The target is a DUF1801 domain-containing protein from Archaea: MAHEKMLYLWSLLVEQVKENSPRLRVKRDEVGDFRLTRKDGRSFCNVVAFRSHVSVFVLPSAYLPDLIPATLLARKSGVVTFKFGDEDDPLLPMVGEMIGRCYAARDLY

The starting antibody Fv, with its heavy (H:) and light (L:) chains each numbered sequentially: VH: QVQLVQSGAEVKKPGASVKVSCKASGYISTNDRIHWVRQAPGQGLEWMGYINPGNDYTKYNEKFKGKATMTSDTSASTAYMELSSLRSDDTAVYYCARGNLLLLRGMDYWGQGTTVTVSS VL: DIVMTQSPSTLSASVGDRVTITCKASQSVYKMVAWYQQKPGKAPKLLISDASSLYSGVPSRFSGSGSGTEFTLTISSLQPDDFATYFCQQSYLGIFTFGQGTKLEIK

Folding the sequences together gives this model.
């Protein structure tokens, strides 16, 4: 049950990312591991499921931290990393907003 | 209190196209998606895809890629689904329905359905 | 693709009966199953989401259970308004699949 829960949470986050970053290169698209790059190969966003959480890695957020919605700072777990543990987390839509902001600035990092 | 009102019945010849509209009245949030579901006479429900009206992102059932085109007009609060190259086995009732995208917990508001008849 | 198989395809019952409809997924869908009721000429109505969560306004005689691959919809005491077709639907990993339907008829 726990890993099925994390894969579902992962799929919700992947859809948020896909919906808000329409023209990036898909580097990996496996269940539990979704990775996007810019056309030049630089990382943009990775969504990776772990045993008890899903991590969203957002490289542009480290270079352009003003793009991070303030409420999402509560989920920040590293320089480029945001962690989520629950599919009912009310902050999941804010990931989509952050990704959309980063996508619009994708050539600026 | 959301209502979804669809366009009226259509009769088409094979090879034609049809565009069905789905107008939302009441509040539609940025977390909502509009799904399209078809039902052939005497048959079950078949999911065709959804559109995010906020940014026009679409996700299609593979069966309908190249056949169906979903669009939206946010200024009119209306989603559209267009079927091309109609065949007699496209005769069905076509529904739009609202889903909560955040959790995808089911389709809680449905349009009344649009009957599309393709006669040879 | 995930296939949702309902049983039985047709069920005859009387008012007051307890009825159970089963939906089986070809692979695990976690708890991501919804149930719908549809009457002839009408759009489906949502009854249950997340396998067991009763949708607002749905009578408490309806209940759902299950996880993984096997799910049930139960009507504890059948009323005249309950004769309809019932569909399960999975939404695991962002792909939506309906079962073929179960027609509940008056005996």
């Amino acid at each position: 049950m726990a890993h099925e829960k994390m894969l579902y949470l992962w799929s919700l986050l992947v859809e948020q990312v896909k919906e808000n970053s329409p023209r990036l290169r898909v580097k990996r698209d496996e269940v539990g591991d979704f990775r996007l790059t810019r056309k030049d190969g630089r990382s943009f966003c990775n969504v990776v499921a772990f045993r008890s959480h899903v991590s969203v890695f957002v490289l542009p957020s480290a270079y352009l931290p003003d793009l991070i919605p303030a409420t999402l700072l509560a989920r920040k777990s590293g320089v480029v990393t945001f962690k989520f543990g629950d599919e009912d987390d009310p902050l999941l839509p804010m990931v989509g907003e952050m990704i959309g902001r980063c996508y619009a600035a994708r050539d600026l990092y | 209190q959301v209502q979804l009102v669809q366009s009226g019945a259509e009769v088409k010849k094979p090879g034609a196209s049809v565009k069905v509209s789905c107008k939302a009245s009441g509040y539609i949030s940025t977390n909502d998606r509009i799904h399209w579901v078809r039902q052939a006479p005497g048959q079950g429900l078949e999911w065709m895809g959804y559109i995010n009206p906020g940014n026009d992102y679409t996700k299609y059932n593979e069966k309908f890629k190249g056949k169906a085109t979903m669009t939206s007009d946010t200024s009119a609060s209306t989603a559209y689904m267009e079927l091309s190259s109609l065949r007699s086995d496209d005769t069905a009732v076509y529904y739009c329905a609202r889903g909560n995208l955040l959790l995808l917990r089911g389709m809680d508001y449905w349009g009344q359905g649009t009957t599309v008849t393709v006669s040879s | 693709d995930i296939v949702m198989t309902q049983s039985p395809s047709t069920l005859s019952a009387s008012v007051g009966d307890r009825v159970t409809i089963t939906c089986k997924a070809s692979q695990s869908v976690y708890k991501m199953v919804a149930w719908y009721q549809q009457k002839p000429g009408k759009a489906p109505k949502l009854l249950i989401s997340d396998a067991s969560s009763l949708y607002s306004g749905v009578p408490s005689r309806f209940s759902g259970s299950g996880s993984g691959t096997e799910f049930t919809l139960t009507i504890s005491s059948l009323q005249p308004d309950d004769f309809a077709t019932y569909f399960c639907q999975q939404s695991y990993l962002g792909i939506f699949t309906f079962g073929q339907g179960t027609k509940l008829e008056i005996k």

The structures and binding effects described here, however plausible, are computed predictions rather than measurements.

## Candidate 1

The interaction made by the variant with H:p.Leu103Arg and L:p.Tyr30Asp is predicted to lose much of its strength against the starting parent sequence. In the parent, H:Leu103 has no consistent target contact, whereas L:Tyr30 in CDR-L1 lies against target Met1, Glu4, Lys5 and Tyr8 and hydrogen-bonds to Glu87. The variant cannot be placed reliably on the target. Losing the tyrosine is the likelier cause, but this pair cannot separate the two mutations.

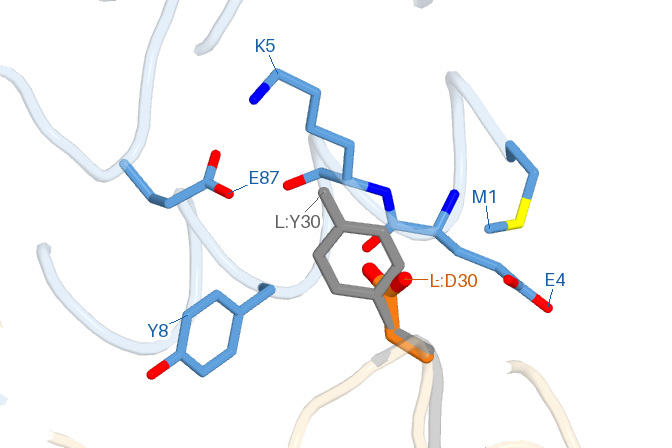
L:p.Tyr30Asp is overlaid on the parent pose near target Glu4, Tyr8 and Glu87, with the old side chain gray, the new one orange and target residues blue. These views use one predicted model apiece and draw its polar contacts as dashes; the description keeps to bonds found in a majority of the models.

## Candidate 2

The predicted affinity of the L:p.Met32Ile variant comes out ahead of the parent's. Both side chains at this CDR-L1 position rest against target Tyr8, so the contacts alone do not explain the gain. Isoleucine is branched and less flexible, and may give up less freedom on binding. The mutation joins the parent sequence.

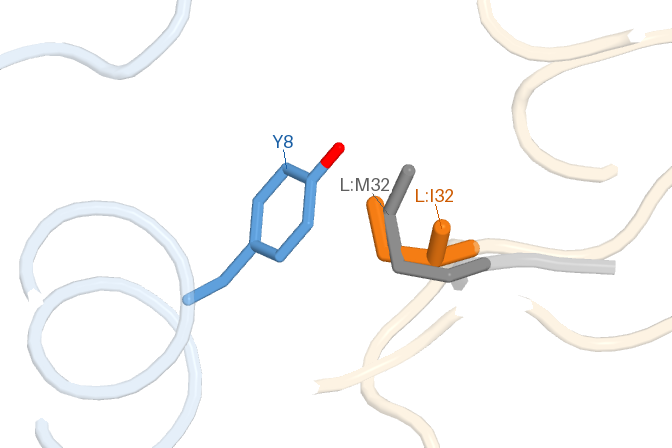
L:p.Met32Ile is shown beside target Tyr8.

## Candidate 3

In the L:p.Tyr30Trp variant, the binder's modelled hold on the target is essentially unchanged. Like tyrosine, tryptophan covers target Glu4, Lys5, Tyr8 and Glu87, although the hydrogen bond to Glu87 disappears. Aromatic packing may therefore matter more here than that bond. The parent keeps tyrosine.

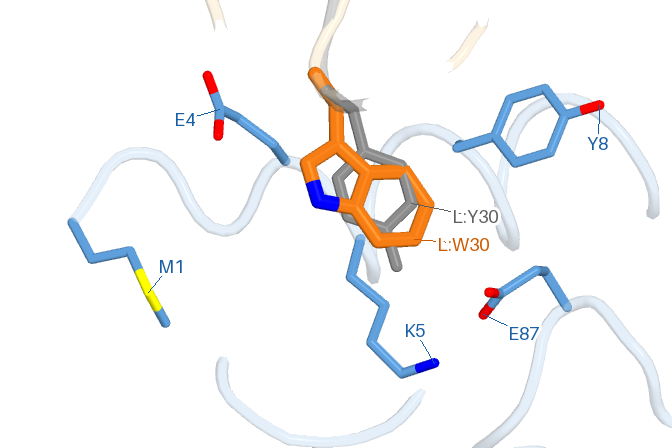
L:p.Tyr30Trp is shown with target Met1, Glu4, Lys5, Tyr8 and Glu87.

## Candidate 4

With H:p.Tyr57His, the computed interaction loses a great deal of strength. The CDR-H2 tyrosine lies along target Lys18 and Glu19, while the histidine variant has no dependable binding pose. A smaller, more polar ring probably covers the aliphatic stems of those side chains less well. The mutation is dropped.

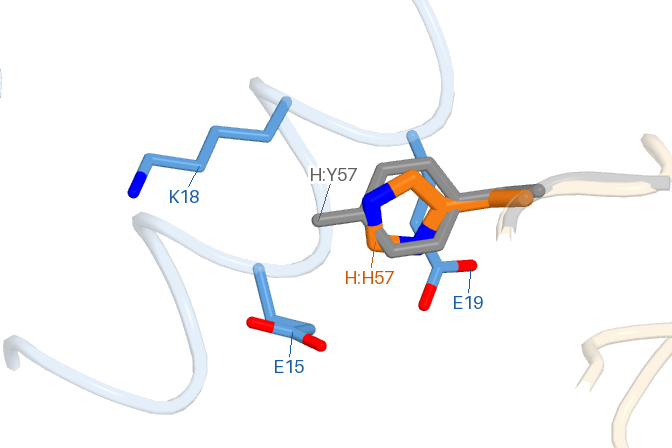
H:p.Tyr57His is overlaid on the parent pose near target Glu15, Lys18 and Glu19.

## Candidate 5

With H:p.Leu101Pro and L:p.Tyr30Asp, predicted affinity comes out far behind the parent's. H:Leu101 in CDR-H3 only grazes target Leu12, whereas L:Tyr30 supplies broad packing and the bond to target Glu87. The variant's placement is too uncertain to assign new contacts. Proline could distort its loop, but the aspartate shared with candidate 1 is the stronger suspect. Neither is kept.

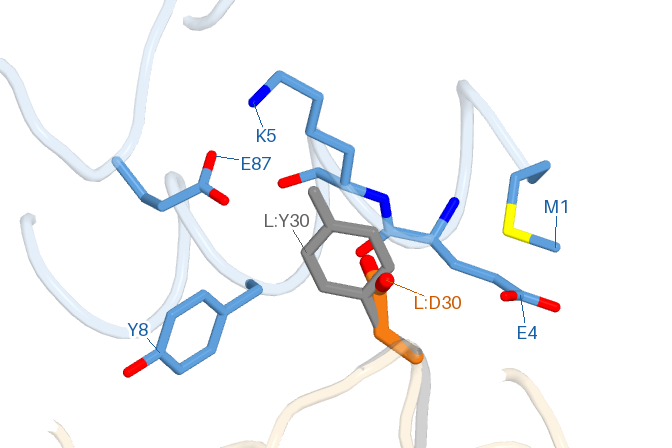
L:p.Tyr30Asp from this pair is superimposed on the parent pose beside target Glu4, Tyr8 and Glu87.

## Candidate 6

With L:p.Tyr30Asp alone, the binder's hold is predicted to be far weaker. Again no reliable pose emerges, so this mutation is sufficient for a loss like those of both earlier pairs. Aspartate removes the ring and would bring a negative charge near target Glu4 and Glu87, probably replacing packing with repulsion. The parent sequence stands.

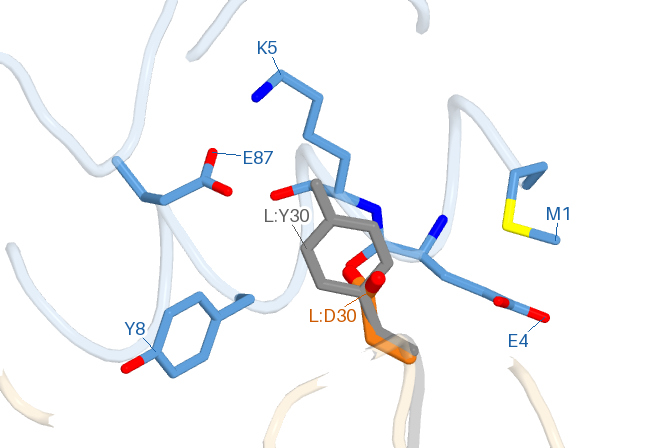
L:p.Tyr30Asp alone is overlaid on the parent pose among target Met1, Glu4, Lys5, Tyr8 and Glu87.

## Candidate 7

The interaction made by the H:p.Arg33His variant gains predicted strength over the parent. In CDR-H1, arginine's salt bridge to target Glu19 gives way to a histidine that both hydrogen-bonds to that glutamate and packs against it. Nearby, H:Tyr57 gains contact with target Glu15 and H:Leu102 with target Gln16, while H:Tyr50 loses its hydrogen bond to target Glu19. The compact ring may let neighbouring loops settle closer, outweighing the lost charge pair. The mutation is carried forward.

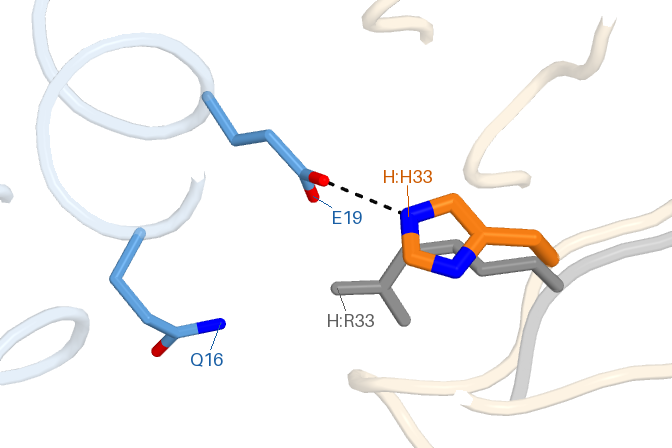
H:p.Arg33His is shown with target Gln16 and Glu19.

## Candidate 8

Combining H:p.His33Asn with L:p.Leu93Asn puts computed affinity far behind the parent's. H:His33 engages target Glu19, and L:Leu93 in CDR-L3 sits against target Leu7 and Ser11. With both replaced, the complex cannot be modelled with confidence. The missing ring, the loss of a hydrophobic contact, or both could be responsible, and neither mutation is retained.

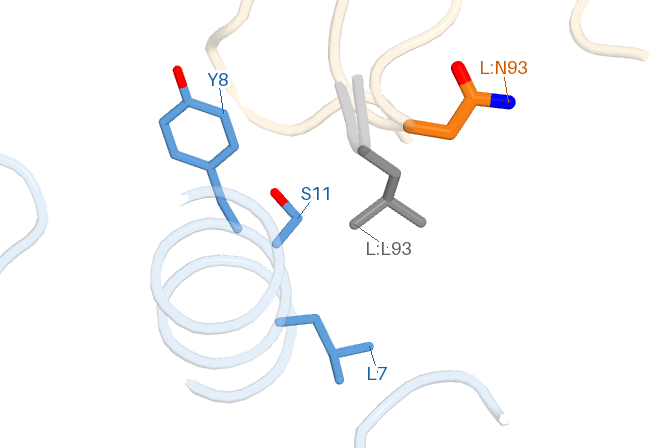
L:p.Leu93Asn is overlaid on the parent pose near target Leu7, Tyr8 and Ser11.

## Candidate 9

In the H:p.Arg105Tyr variant, the modelled hold is much weaker. This CDR-H3 arginine forms a salt bridge with target Asp88, packs against Tyr8 and Glu87, and hydrogen-bonds to Tyr8 and the Glu87 backbone. The variant adopts a different pose, in which tyrosine bonds to target Lys18 and Asp29 and touches Val31. A neutral ring apparently cannot replace the charged network that helps orient the binder, so arginine stays.

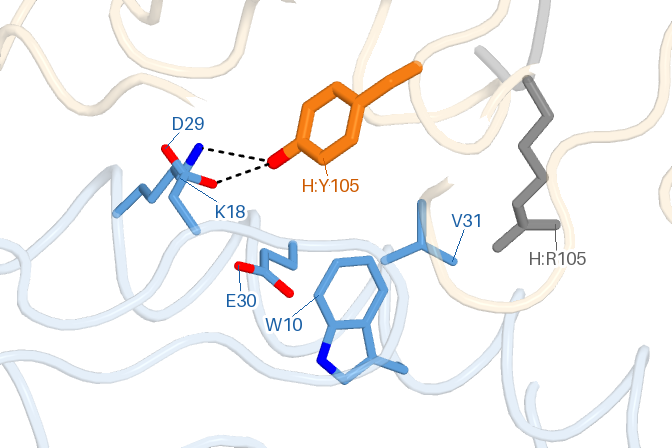
H:p.Arg105Tyr is shown near target Lys18, Asp29 and Val31, with the parent binder overlaid on the new pose.

## Candidate 10

With H:p.Asn55Phe and H:p.Leu101Pro, the predicted interaction roughly keeps the parent's strength. In CDR-H2, H:Asn55 hydrogen-bonds to the target Glu19 backbone, whereas phenylalanine lies against Glu19 and Asn20. H:Leu101, which touches target Glu15 in this parent, becomes a proline touching Leu12, and H:Asn52 gains packing against target Glu19. These exchanges may be individually neutral or may cancel. The parent is unchanged.

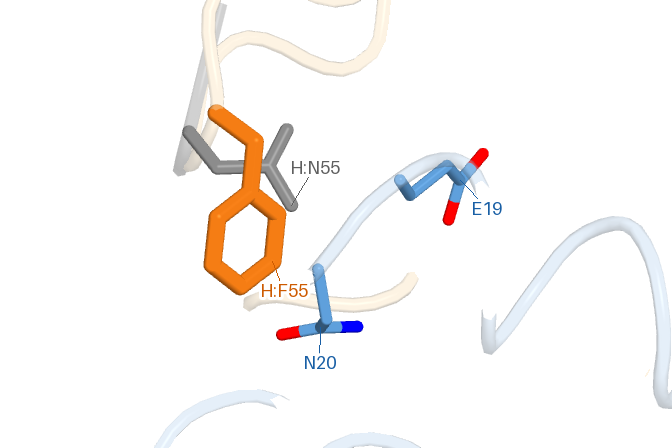
H:p.Asn55Phe is shown with target Glu19 and Asn20.

## Candidate 11

The expected affinity of the variant with H:p.Asn55Lys and L:p.Gly94Leu comes out ahead of the parent's. Lysine gives up the backbone bond to target Glu19 and rests against Asn20. In CDR-L3, glycine has no lasting target contact, but leucine reaches target Ser11 and Glu15. Filling that space is a plausible source of the gain, although neither mutation is tested alone. Both enter the parent sequence.

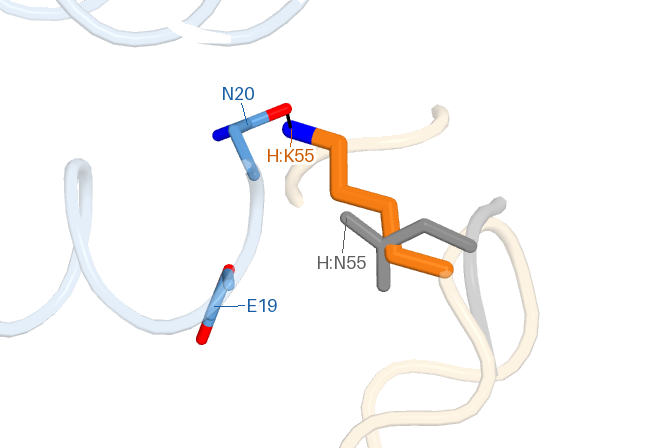
H:p.Asn55Lys is shown with target Glu19 and Asn20.

## Candidate 12

In the H:p.Leu101Trp variant, the computed hold is about the same. Leucine now only brushes target Tyr8, Leu12 and Glu15, while tryptophan presses against Leu12, Glu15 and Gln16. However, H:Leu102 loses contact with target Leu12, and L:Leu94 with target Ser11. The large ring seems to gain its packing at its neighbours' expense, and is not adopted.

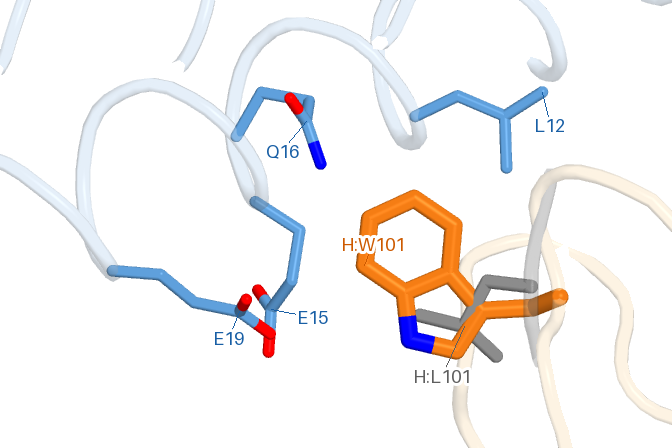
H:p.Leu101Trp is shown with target Leu12, Glu15, Gln16 and Glu19.

## Candidate 13

With H:p.Leu102Phe and L:p.Tyr30Asp, the interaction is predicted to lose most of its standing against the parent, coming out far weaker. H:Leu102 in CDR-H3 normally contacts target Leu12, Gln16, Leu92 and Pro93, while L:Tyr30 covers the patch around target Glu4 and Glu87. No trustworthy pose is found for the variant. Aspartate alone could account for this, so the pair says little about phenylalanine. Both are dropped.

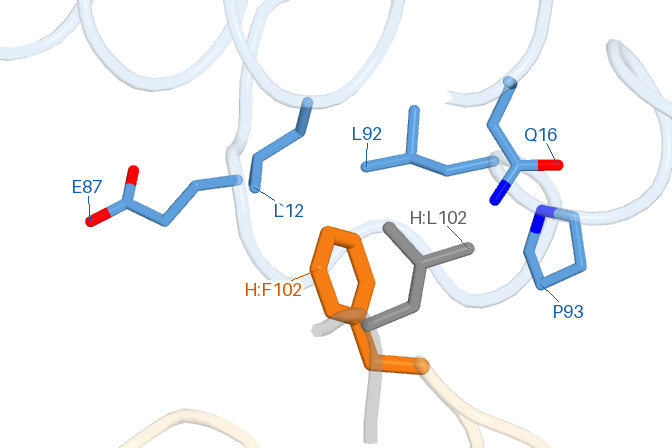
H:p.Leu102Phe is shown with target Leu12, Gln16, Glu87, Leu92 and Pro93.

## Candidate 14

For H:p.Leu102Phe alone, predicted affinity comes out about even with the parent's. The ring keeps contact with target Gln16, Leu92 and Pro93 but loses Leu12, while H:Leu101 gains packing against target Glu15. This largely nonpolar patch appears to accept either hydrophobic side chain, which again points to aspartate in candidate 13. Leucine remains.

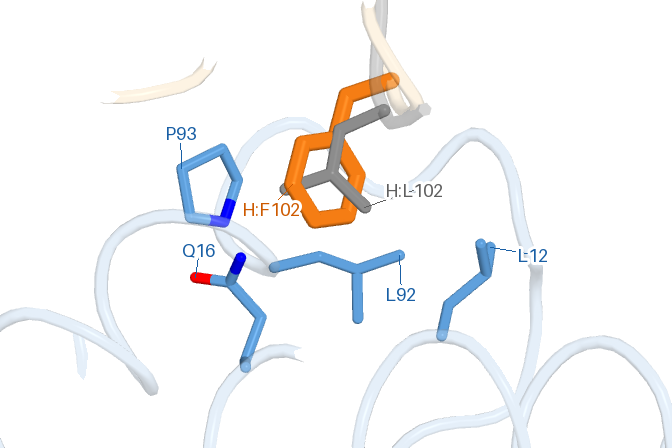
H:p.Leu102Phe alone is shown with target Leu12, Gln16, Leu92 and Pro93.

## Candidate 15

In the L:p.Tyr30Phe variant, the expected hold is essentially unchanged. Phenylalanine loses the hydrogen bond to target Glu87 and the contact with Met1, yet still lies against Glu4, Lys5, Tyr8 and Glu87. Together with tryptophan and aspartate, it suggests that the ring matters and the hydroxyl is dispensable. Tyrosine is retained.

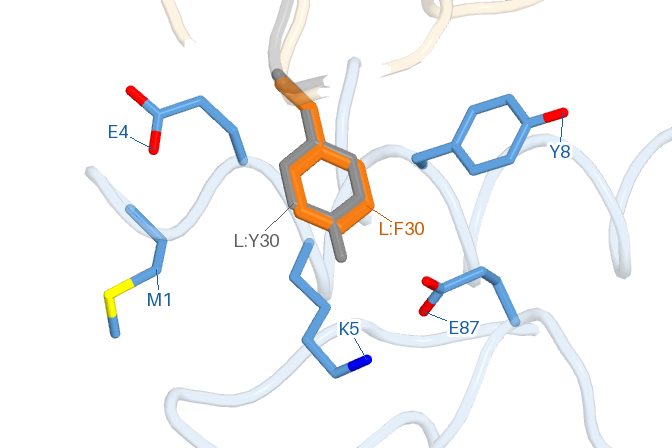
L:p.Tyr30Phe is shown with target Met1, Glu4, Lys5, Tyr8 and Glu87.

## Candidate 16

The modelled interaction of the L:p.Tyr92Lys variant loses strength against the parent. This CDR-L3 tyrosine packs against target Glu4 and Tyr8 and hydrogen-bonds to the Glu4 backbone, whereas lysine offers only a salt bridge to Glu4. L:Ser28 also trades its hydrogen bond to target Glu4 for packing, and H:Asn52 gains packing against target Glu19. A flexible charge pair probably cannot repay the lost ring and bonds, and the mutation is dropped.

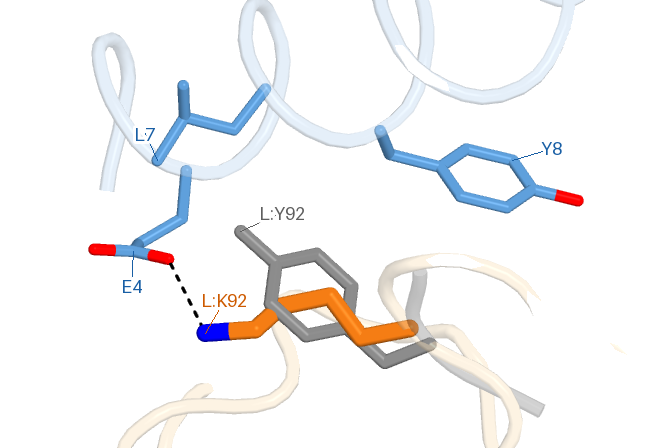
L:p.Tyr92Lys is shown with target Glu4, Leu7 and Tyr8.

## What the predictions favor

The best design carries H:p.Arg33His, H:p.Asn55Lys, L:p.Met32Ile and L:p.Gly94Leu, and has a confidently modelled interface with far better predicted binding than the start: VH: QVQLVQSGAEVKKPGASVKVSCKASGYISTNDHIHWVRQAPGQGLEWMGYINPGKDYTKYNEKFKGKATMTSDTSASTAYMELSSLRSDDTAVYYCARGNLLLLRGMDYWGQGTTVTVSS VL: DIVMTQSPSTLSASVGDRVTITCKASQSVYKIVAWYQQKPGKAPKLLISDASSLYSGVPSRFSGSGSGTEFTLTISSLQPDDFATYFCQQSYLLIFTFGQGTKLEIK

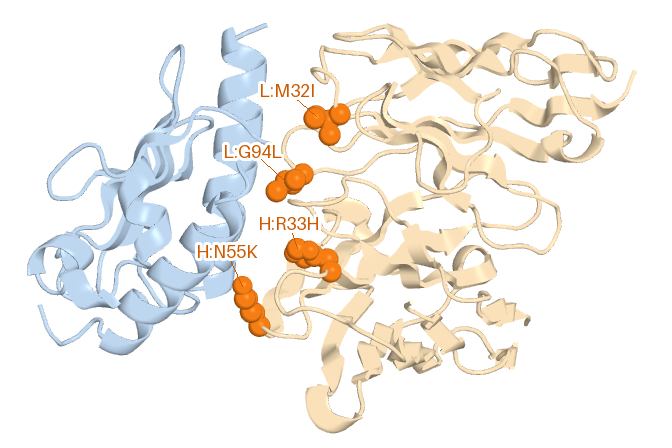
The final complex shows the target in pale blue, the binder in pale orange and side chains that differ from the start as orange spheres.

Around target Glu4 and Tyr8, the predictions favor an aromatic ring at L:30, tyrosine at L:92 and isoleucine over methionine at L:32. The acidic target pair Glu87 and Asp88 is met by the positive charges of L:Lys31 and H:Arg105, though only the arginine is tested.

Along target Glu15 to Asn20, they favor H:His33 and H:Tyr57, supported by hydrogen bonds from H:Tyr50 and H:Asn52. H:Lys55 and L:Leu94 are favored as a pair. Leucine or phenylalanine at H:102 suits target Leu92 and Pro93, while extra bulk at H:101 brings no predicted gain.

The changes to avoid are aspartate at L:30, histidine at H:57, tyrosine at H:105, lysine at L:92, and asparagines at H:33 and L:93 together. Although this target surface is rich in acidic residues, the predictions do not favor a salt bridge that comes at the cost of close packing.